# Designing a minibinder against bacterial TsaB

The target is TsaB, the dimerization subunit type 1 of the tRNA (adenosine(37)-N6)-threonylcarbamoyltransferase complex, from a candidate-phyla bacterium.

Target sequence: MYLGLRTDSPVVEMYLYSVDGERIAFAEWRADRGMAKGLLLHIETFLKTHEAEFTLLKGVFVFAGPGSFTGLRIGITVANALSYSLSVPVVGACGDDIWAADCVSRLQRGKNDRVVVPFYGAAPRITQPKK

Starting minibinder, the first reference: DEDEEEELKELYRKVKKLEKKSKKAPDDEDELEEIVSEVFDIFIEFYSLMENNPPLFKKYLSKLVYLFFKILGGKKSTDKLKDAAMKKFDKEFQ

Here is the predicted structure of the unmutated complex.
């Protein structure tokens, strides 16, 4: 199973995928300021609800941004620590619609970022069409 | 050689100080978020040293991950994650 986390906002998203790439489960948790204190417990509860546990994970994926600096840091740090502790790959993705499916595809291909770092947002890349 | 270990030790000491700080006010959610944000910055700096001395890096990474789980979770299922991090250190595996 692959565990996915998205923490770029006050609403935490948790994903569970099969190694075949099917989404087994999805949950949201409105953490607000309680994200750091509650994240690991909510992940554990999410896994148990779906008859899983940390030792069954074959990979972790995490949303790397853009988003809240504090929220991204919490989620990414947890994902990197889980990857190390459980000896499983970790991958991250930025941006939009298919970020989770992209991460799952990369995990299926044996990719491992080893450590995910956040993308807080583009520095203002001024592509000013002009003189 | 000894300079490389001292860099890793300093980062470890910073996290150890933050772990002690987290226990002084365990119900202060705002402070815990700041502590985790600081731990994140230390982890990123720590990872930048990954190529300097890989065996020494793995030794201290296991210790840092152990402390991080102590900061987050106290006694619950995080004990299994803490034990896994220390077992990895003892086995010389990843």
């Amino acid at each position: 199973m692959y565990l996915g986390l998205r923490t770029d906002s006050p609403v935490v998203e948790m994903y569970l995928y099969s190694v075949d790439g099917e989404r087994i489960a999805f949950a949201e948790w409105r953490a607000d300021r309680g994200m750091a204190k509650g994240l690991l417990l909510h992940i554990e509860t999410f896994l148990k609800t779906h008859e899983a546990e940390f030792t069954l994970l074959k990979g972790v994926f995490v949303f790397a941004g853009p988003g809240s600096f504090t929220g991204l840091r919490i989620g990414i740090t947890v994902a990197n620590a889980l990857s190390y502790s459980l000896s499983v790959p970790v991958v991250g993705a930025c941006g939009d619609d298919i970020w989770a499916a992209d991460c799952v595809s990369r995990l299926q291909r044996g990719k491992n970022d080893r450590v995910v770092v956040p993308f807080y947002g583009a520095a203002p890349r001024i592509t000013q069409p002009k003189k | 050689d000894e300079d490389e270990e001292e860099e890793l030790k300093e980062l470890y000491r910073k996290v150890k100080k933050l772990e002690k700080k987290s226990k002084k006010a365990p119900d202060d959610e705002d402070e815990l978020e700041e502590i985790v944000s600081e731990v994140f910055d230390i982890f990123i700096e720590f990872y930048s040293l990954m190529e300097n001395n890989p065996p020494l890096f793995k030794k201290y990474l296991s210790k840092l991950v152990y402390l991080f789980f102590k900061i987050l979770g106290g006694k619950k299922s995080t004990d299994k994650l803490k034990d896994a991090a220390m077992k990895k250190f003892d086995k010389e595996f990843q």

Every structure and every change in binding described here is a computational model's prediction, not something observed in an experiment.

## Leu81 and the outer face of helix 2

The first variant has serine in place of Glu29, methionine in place of Leu32, phenylalanine in place of Met50 and arginine in place of Leu81. With these substitutions in place, the binder is predicted to underperform the reference, which stays as it was. Binder Leu81, on helix 4, packs against the target's Phe54, Leu82 and Leu86, and its backbone hydrogen-bonds to target Ser85. Arg81 gives all of this up and lies against target Glu44 instead. On helix 2, Ser29 loses the packing on target Gly34, Met32 keeps target Lys37 but not Ala36, and Phe50 finds no steady partner. A charged side chain probably replaces leucine poorly among nonpolar neighbors, though four changes arrived together.

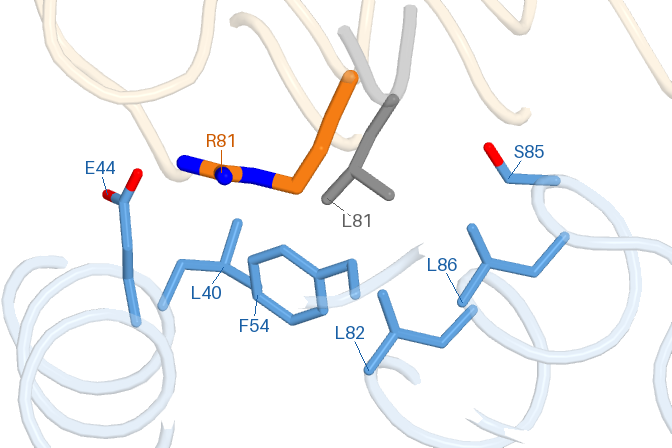
Arginine in place of binder Leu81, near target Glu44, Phe54, Leu82 and Leu86, with the old side chain gray, the new one orange and the target's residues blue. Here and below, any dashes link polar atoms that lie close in one sampled model; only those that persist from model to model count as bonds in the text.

The next variant carries tryptophan in place of Asp41, serine in place of Leu81 and methionine in place of Lys88. If the binder takes on these substitutions, its engagement with the target is predicted to be impaired, and the reference is kept. Binder Asp41 forms a salt bridge with target Arg73; Trp41 still packs there but brings no charge. Ser81 only grazes target Leu41 and Glu44. Met88 packs on target Leu86 but loses the lysine's hydrogen bonds to the backbone of target Tyr84 and to Ser87. Serine is small and polar, so it plausibly cannot fill leucine's nonpolar role, but the variant does not isolate that loss.

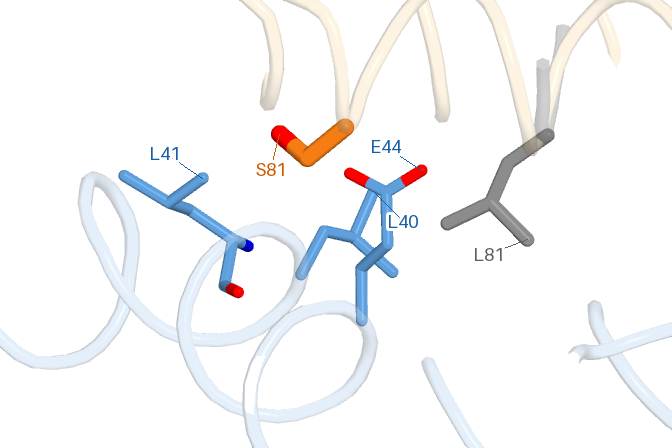
Serine in place of binder Leu81, near target Leu40, Leu41 and Glu44, with the old binder laid onto the new pose.

A third variant places serine at Glu33, methionine at Phe69 and arginine at Ala84. Against the target, it is predicted to perform worse than the reference, which does not change. Glu33, on helix 2, packs on target Arg33, Thr70 and Ile74, whereas Ser33 makes only slight contact in that area. Phe69, on helix 3, covers target Leu40, Ala81, Leu82 and Ser85; Met69 keeps only Ala81. Arg84 gains packing on target Ser85, but the backbone hydrogen bonds from binder Lys58 to target Tyr84 and from binder Leu81 to target Ser85 disappear. The lost aromatic surface at position 69 is one likely contributor.

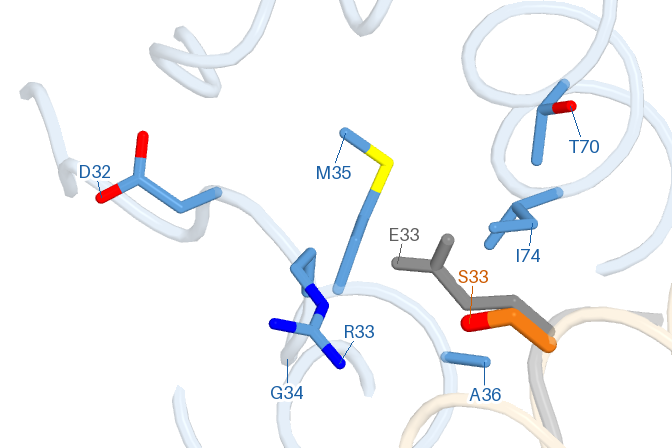
Serine in place of binder Glu33, near target Arg33, Ala36, Thr70 and Ile74.

## The faces of helices 3 and 4

Here phenylalanine stands in place of Ile44, tryptophan in place of Leu61 and glutamate in place of Lys80. What these substitutions do to binding, by prediction, is weaken it, so the reference carries over. Lys80, at the start of helix 4, forms a salt bridge with target Glu53, and Glu80 sets a like charge beside it. Elsewhere the contacts hold up: Phe44 packs on target Val117, which Ile44 scarcely met, Trp61 stays on target Tyr84, and binder Tyr47 gains a hydrogen bond to target Asn80. The backbone hydrogen bond from binder Lys58 to target Tyr84 is lost. With gains and losses mixed, the contacts do not settle the cause.

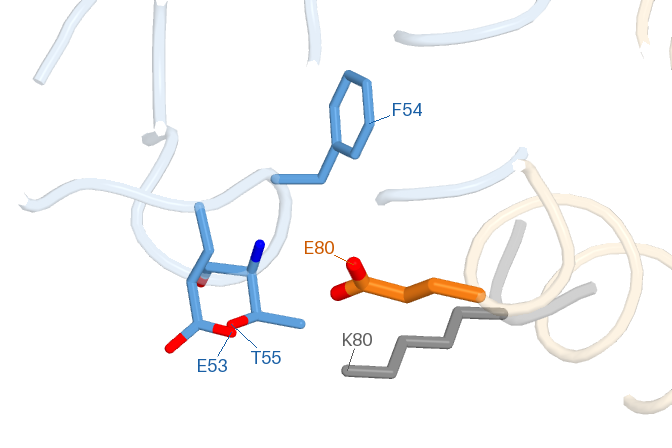
Glutamate in place of binder Lys80, near target Glu53, Phe54 and Thr55.

Another variant has tryptophan in place of Val36, methionine in place of Phe68 and isoleucine in place of Lys88. With all three, affinity for the target is predicted to decrease by a large margin, and the reference stands. Val36 packs on target Ile74; Trp36 sits on target Ala36 instead. Met68 keeps target Thr77 but loses Val78 and Ala81. Ile88 packs on target Tyr84 and Ser85, yet its side chain cannot form the hydrogen bonds Lys88 makes to the backbone of Tyr84 and to Ser87, a probable part of the cost. Binder Phe40 gains target Thr77, while binder Glu29, Leu32 and Glu33 lose packing on target Gly34, Ala36 and Arg33, respectively.

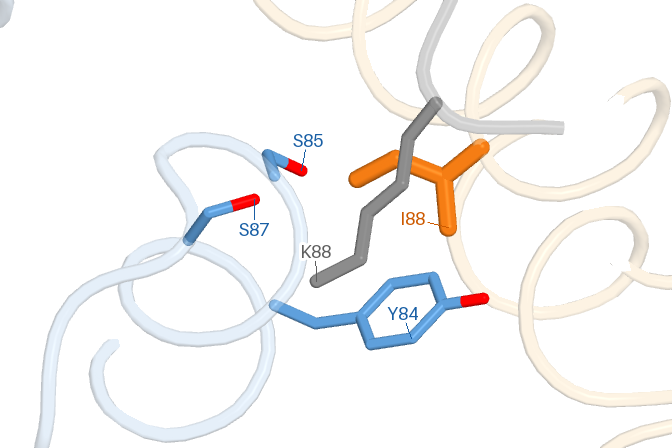
Isoleucine in place of binder Lys88, near target Tyr84, Ser85 and Ser87.

The following variant combines alanine in place of Ser62, aspartate in place of Phe68, arginine in place of Lys76 and isoleucine in place of Leu81. With them, the binder is predicted to fall far behind the reference, which is retained. Phe68 packs on target Thr77, Val78 and Ala81, while Asp68 only brushes the first and last of these. Ala62 still packs on target Tyr84 but lacks the serine's hydrogen bond. Ile81 keeps target Phe54 and Leu82, losing Leu86 and the backbone hydrogen bond to Ser85. Position 76 has no steady contact either way. A charged aspartate is probably a poor exchange for an aromatic ring here, though its share of the drop is not isolated.

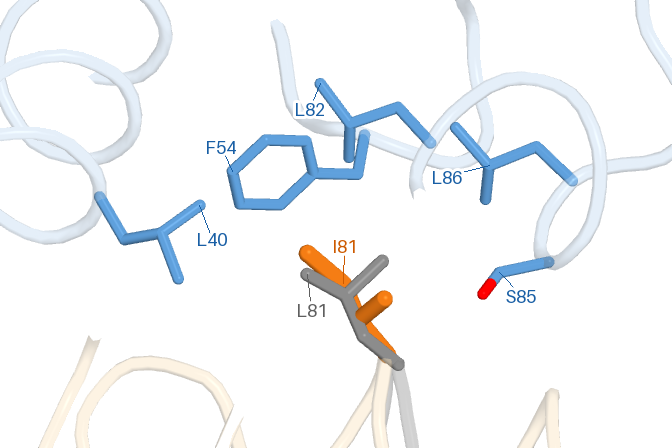
Isoleucine in place of binder Leu81, near target Phe54, Leu82, Ser85 and Leu86.

This variant puts tyrosine in place of Lys58, tryptophan in place of both Val65 and Leu72, and leucine in place of Gln94. If the binder takes them on, its engagement with the target is predicted to be severely impaired; the reference is unchanged. Trp65 gains surface, packing on target Thr77, Asn80, Ala81 and Tyr84, where Val65 met only Tyr84. Trp72, however, barely reaches target Leu40, on which Leu72 packs. Tyr58 trades a backbone hydrogen bond to target Tyr84 for a hydrogen bond to target Arg114, and position 94 touches nothing steadily. On helix 2, binder Leu32 loses target Ala36 and binder Glu33 loses Ile74. The bulk of two tryptophans may disturb their surroundings, but this remains a guess.

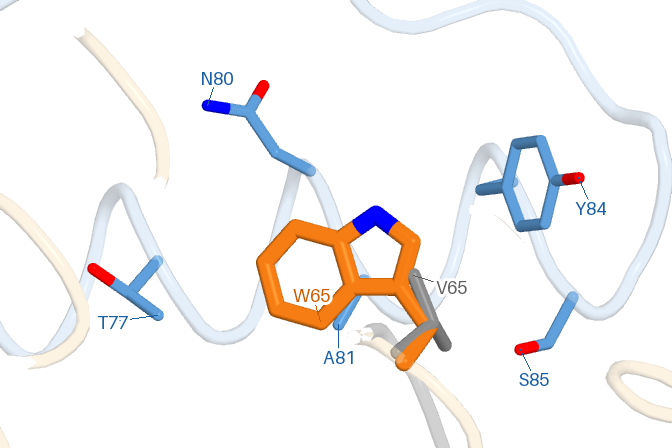
Tryptophan in place of binder Val65, near target Thr77, Asn80, Ala81 and Tyr84.

Next come serine in place of Val65, phenylalanine in place of Leu72 and valine in place of Ala85. Against the target, this variant is predicted to perform far worse than the reference, which remains in place. Ser65 forms a hydrogen bond to target Ser85 but no longer packs on target Tyr84. Phe72 moves from target Leu40 to Ala36, and Val85 packs on Ser85. Binder Glu29, Leu32 and Glu33 again lose packing on target Gly34, Ala36 and Arg33. The loss of valine's nonpolar surface may contribute, but the local contacts alone do not explain so large a drop.

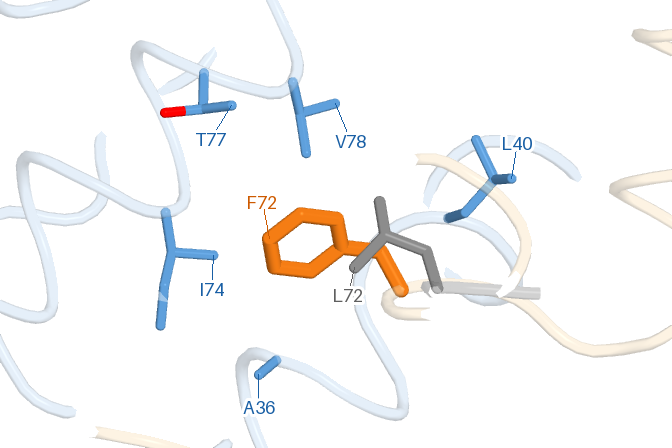
Phenylalanine in place of binder Leu72, near target Ala36, Leu40 and Ile74.

## Position 36 and the middle of helix 2

This variant has isoleucine in place of Val36, asparagine in place of Phe40 and glycine in place of Thr78. What these substitutions do to binding, by prediction, is strengthen it, and the variant becomes the new reference. Val36 packs on target Ile74 alone, whereas Ile36 reaches target Ala36, Arg73, Ile74 and Thr77. Asn40 exchanges packing on target Arg73 and Pro118 for packing and a hydrogen bond at Thr77. Gly78 touches target Leu40 only lightly. Nearby, the side chain of binder Glu29 gains hydrogen bonds to the backbone of target Met35 and Ala36. Isoleucine's larger nonpolar surface is a reasonable partial explanation, with the three changes untested apart.

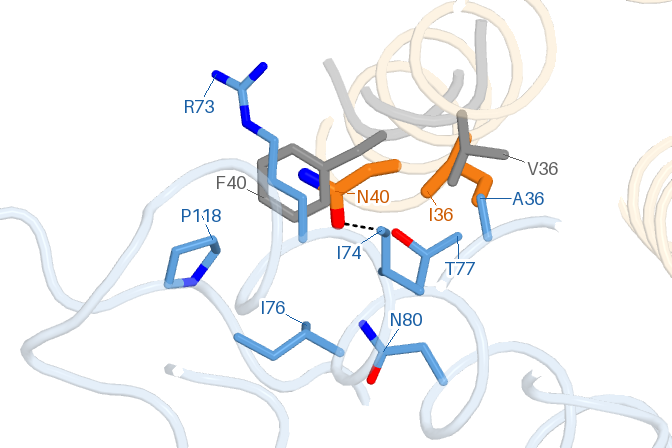
Isoleucine in place of binder Val36 and asparagine in place of binder Phe40, near target Ala36, Arg73, Ile74 and Thr77.

On this new reference, a variant places phenylalanine at Asp30, proline at Ile36, serine at Glu51 and valine at Phe69. With these changes, affinity for the target is predicted to decrease greatly, and the reference stays. In the reference, Ile36 has the four contacts just described, Glu51 forms a salt bridge with target Arg114, and Phe69 packs on target Leu40, Ala81 and Leu82; Asp30 has no steady partner. The model cannot place the variant reliably, so its new contacts cannot be read. Proline interrupts a helix's own hydrogen bonding, which may well matter within helix 2.

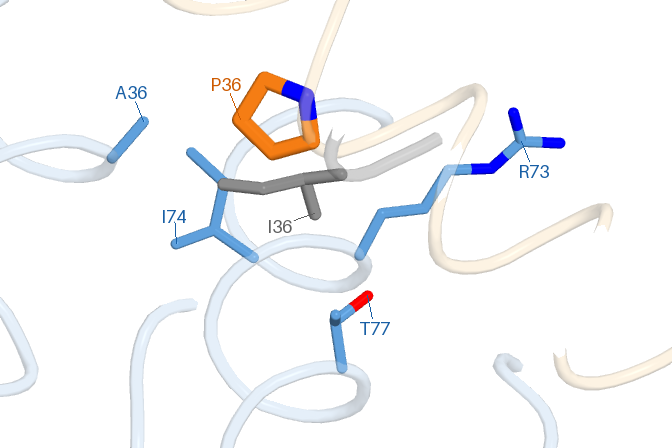
Proline in place of binder Ile36, near target Ala36, Arg73, Ile74 and Thr77.

Tyrosine now replaces Ile36, alongside methionine in place of Glu51 and isoleucine in place of Lys58. With these in place, the binder is predicted to underperform the reference by a wide margin, and the reference is carried on. Again the modelled pose is too uncertain to compare contacts. At stake are the packing of Ile36, the salt bridge from Glu51 to target Arg114 and the backbone hydrogen bond from Lys58 to target Tyr84. Tyrosine is bulkier than isoleucine and carries a polar hydroxyl, so it may fit poorly at position 36, but nothing here separates it from the other two.

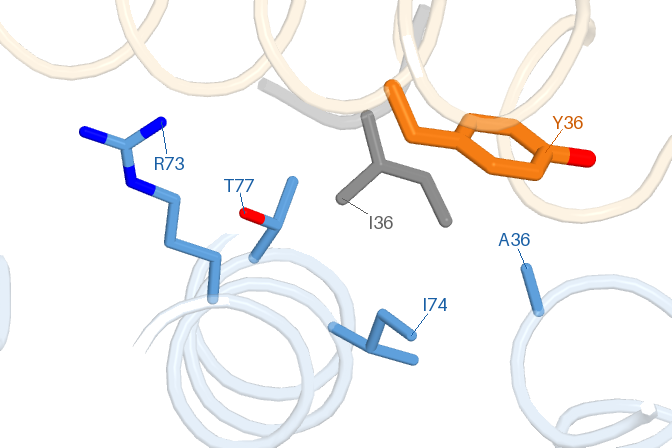
Tyrosine in place of binder Ile36, near target Ala36, Arg73, Ile74 and Thr77, with the variant laid onto the earlier design's pose.

## Both ends of helix 2, and position 80

The next variant brings isoleucine in place of Val39, lysine in place of Tyr47, glutamate in place of Lys80 and lysine in place of Asp83. If the binder takes them on, its engagement with the target is predicted to be enhanced, and this variant becomes the reference. Ile39 packs on target Thr77, as Val39 did. Lys47 gives up target Tyr84 and Arg114 but keeps Val115 and hydrogen-bonds to its backbone. Glu80 loses the salt bridge with target Glu53 and sits near two like charges, Glu44 and Glu53, yet its side chain hydrogen-bonds to the backbone of target Phe54. Lys83 has no steady contact. The new hydrogen bonds may help offset the losses, but the contacts do not show which change matters most.

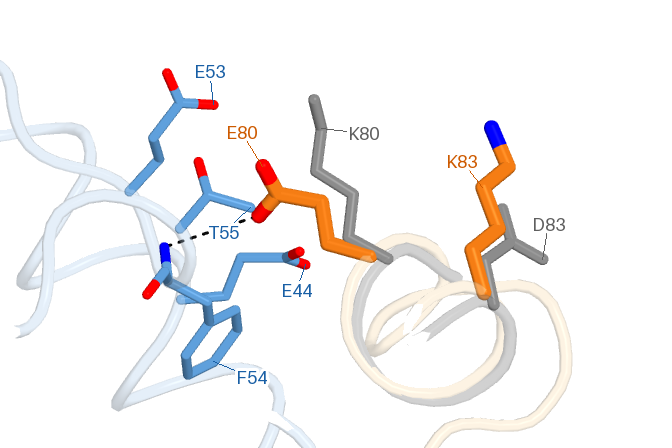
Glutamate in place of binder Lys80 and lysine in place of binder Asp83, near target Glu44, Glu53 and Phe54.

From there, one variant has asparagine in place of Glu29, glutamate in place of Asp30, isoleucine in place of Phe43 and aspartate in place of Ala85. Against the target, it is predicted to perform far worse than the reference, which holds. The side chain of Glu29 hydrogen-bonds to the backbone of target Met35, Ala36 and Lys37; Asn29 manages only the backbone of Arg33. Glu30 loses Asp30's salt bridge with target Arg33. Ile43 keeps target Val115 but not Asn80 or Ala81, and Asp85 loses a backbone hydrogen bond to Ser85. Asparagine's shorter side chain probably reaches less of the target, one loss among several.

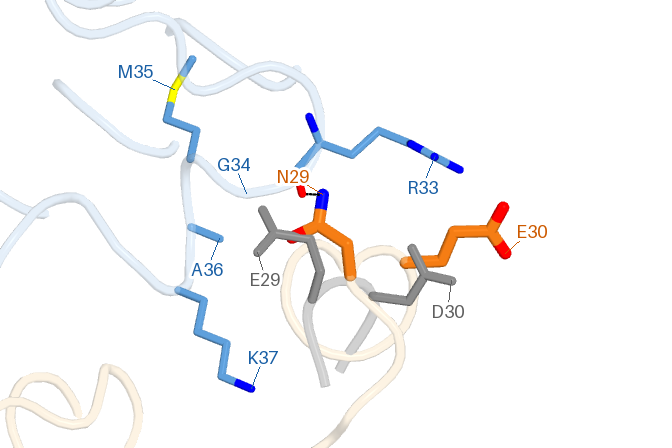
Asparagine in place of binder Glu29 and glutamate in place of binder Asp30, near target Arg33, Met35, Ala36 and Lys37.

Another variant sets aspartate in place of Ser37, tyrosine in place of Lys47 and leucine in place of Ala84. What these substitutions do to binding, by prediction, is weaken it greatly, leaving the reference as it was. Asp37 adds a salt bridge with target Arg73. Tyr47 packs on target Arg114 and Val115 but loses the lysine's hydrogen bond to the Val115 backbone. Leu84 touches the target as lightly as Ala84 did. Meanwhile binder Ile36 loses target Arg73 and Thr77, and binder Ile39 loses Thr77. The weaker nonpolar packing may outweigh the added charge pair, although the size of the drop is not fully explained.

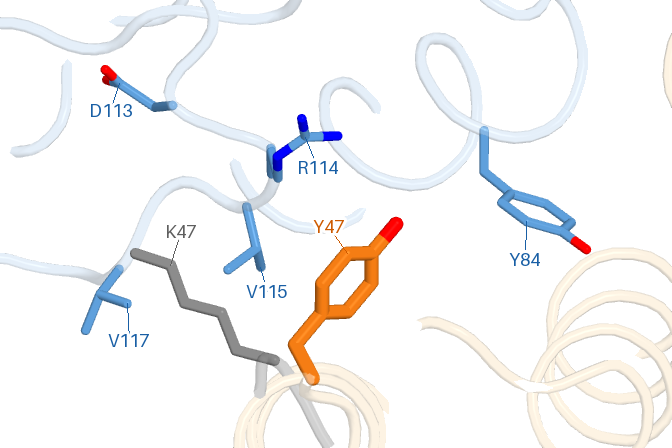
Tyrosine in place of binder Lys47, near target Tyr84, Arg114, Val115 and Val117.

## Where helix 2 meets helices 3 and 4

Leucine in place of Ile36, arginine in place of Glu51 and arginine in place of Ala84 make up this variant. With them, affinity for the target is predicted to decrease, and the reference persists. Leu36 keeps target Ala36 and Ile74 but loses Arg73 and Thr77. Arg51 stays only loosely near target Arg114, now with a like charge, and Arg84 packs on target Leu86. Binder Glu80 also loses its hydrogen bond to the Phe54 backbone. Leucine is as greasy as isoleucine but branches differently, so side-chain shape may matter at position 36.

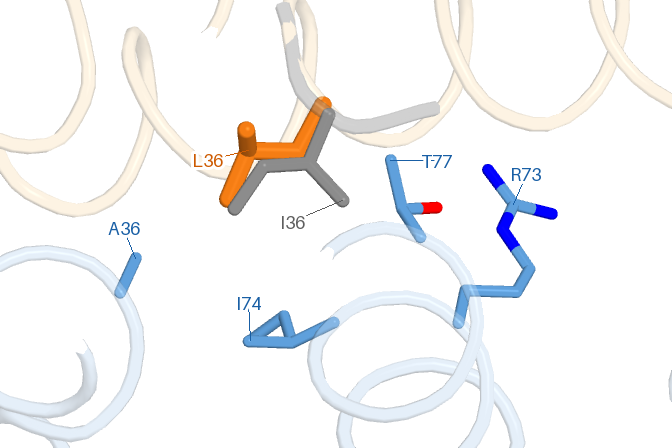
Leucine in place of binder Ile36, near target Ala36, Arg73, Ile74 and Thr77.

A further variant carries glutamine in place of Asp27, threonine in place of Asn40, valine in place of Phe69 and phenylalanine in place of Lys88. With these in place, the binder is predicted to fall far short of the reference, which is kept. Thr40 retains the hydrogen bond to target Thr77 and adds one to the backbone of Arg73. Val69, though, barely touches target Ser85 and loses Leu40, Ala81 and Leu82. Phe88 packs on Ser87 without any of the lysine's hydrogen bonds, and Gln27 loses a backbone hydrogen bond to target Lys37. Valine's smaller surface at position 69 is a likely contributor, not a proven one.

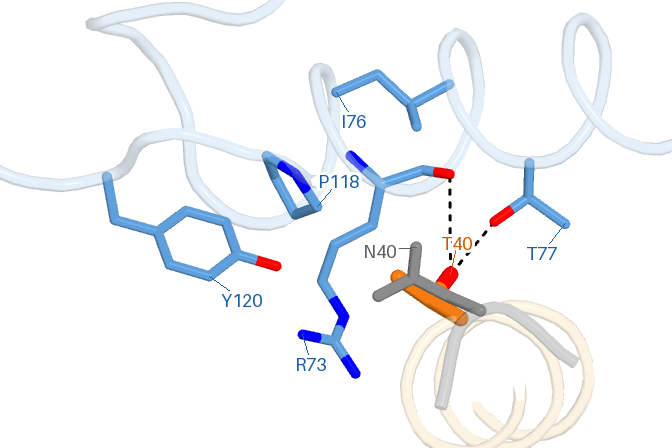
Threonine in place of binder Asn40, near target Arg73, Thr77 and Pro118.

This variant has methionine in place of Phe69, proline in place of Ser77 and arginine in place of Glu80. If the binder takes them on, its engagement with the target is predicted to be strongly impaired, and the reference is not replaced. Met69 keeps target Leu40, Ala81 and Leu82 but loses Ser85. Pro77 keeps Leu40 and loses Leu41. Arg80 forms a salt bridge with target Glu44 but forfeits the hydrogen bond to the Phe54 backbone. Backbone hydrogen bonds from binder Lys58 to target Tyr84 and from binder Leu81 to Ser85 also vanish. Charge pairing at position 80 evidently does not rescue the prediction; the lost hydrogen bonds may be part of the reason.

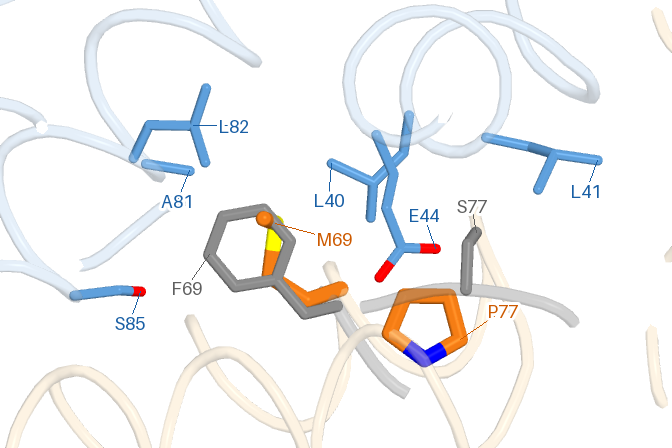
Methionine in place of binder Phe69 and proline in place of binder Ser77, near target Leu40, Leu41, Ala81 and Ser85.

## The assembled interface

The overall best is the variant that introduced Ile39, Lys47, Glu80 and Lys83 on top of Ile36, Asn40 and Gly78. It is predicted to bind far better than the starting design, with a confidently modelled interface.

Final sequence: DEDEEEELKELYRKVKKLEKKSKKAPDDEDELEEIISEINDIFIEFKSLMENNPPLFKKYLSKLVYLFFKILGGKKSGDELKKAAMKKFDKEFQ

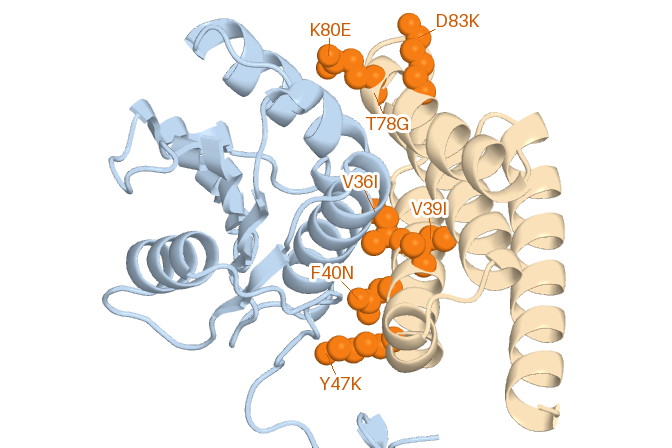
The whole final complex, with the target pale blue, the binder pale orange and the side chains that differ from the start shown as orange spheres.

## What this target wants from a binder

The predictions favor a nonpolar core. On helix 2, position 36 favors isoleucine, which packs on target Ala36, Arg73, Ile74 and Thr77; valine, tryptophan, proline, tyrosine and leucine all appear in weaker designs. On helices 3 and 4, Phe68, Phe69 and Leu81 cover target residues between Leu40 and Leu86. Every replacement tried at these three positions came in a variant predicted to be worse, even the conservative ones. Val65 and Leu72 follow the same pattern, with both larger and smaller or polar side chains tried at 65.

Around that core, the predictions favor side chains that hydrogen-bond to the target's backbone. Glu29 does so at target Met35, Ala36 and Lys37, and Lys88 at Tyr84; their replacements appear only in weaker variants. Lys47 does so at Val115, and returning to tyrosine accompanied a large predicted loss. Asn40, bonded to the Thr77 side chain, belongs to the best design, but its own share is unknown.

Position 80 stays open: glutamate appears in one weaker and one stronger variant, and arginine in a weaker one, so charge pairing alone is no guide there. Best avoided are proline within helix 2, charged or small polar side chains at 68 and 81, and trades of the lysine at 88 for a greasy side chain. Because substitutions always came in groups, these are leanings to test one at a time, not settled rules.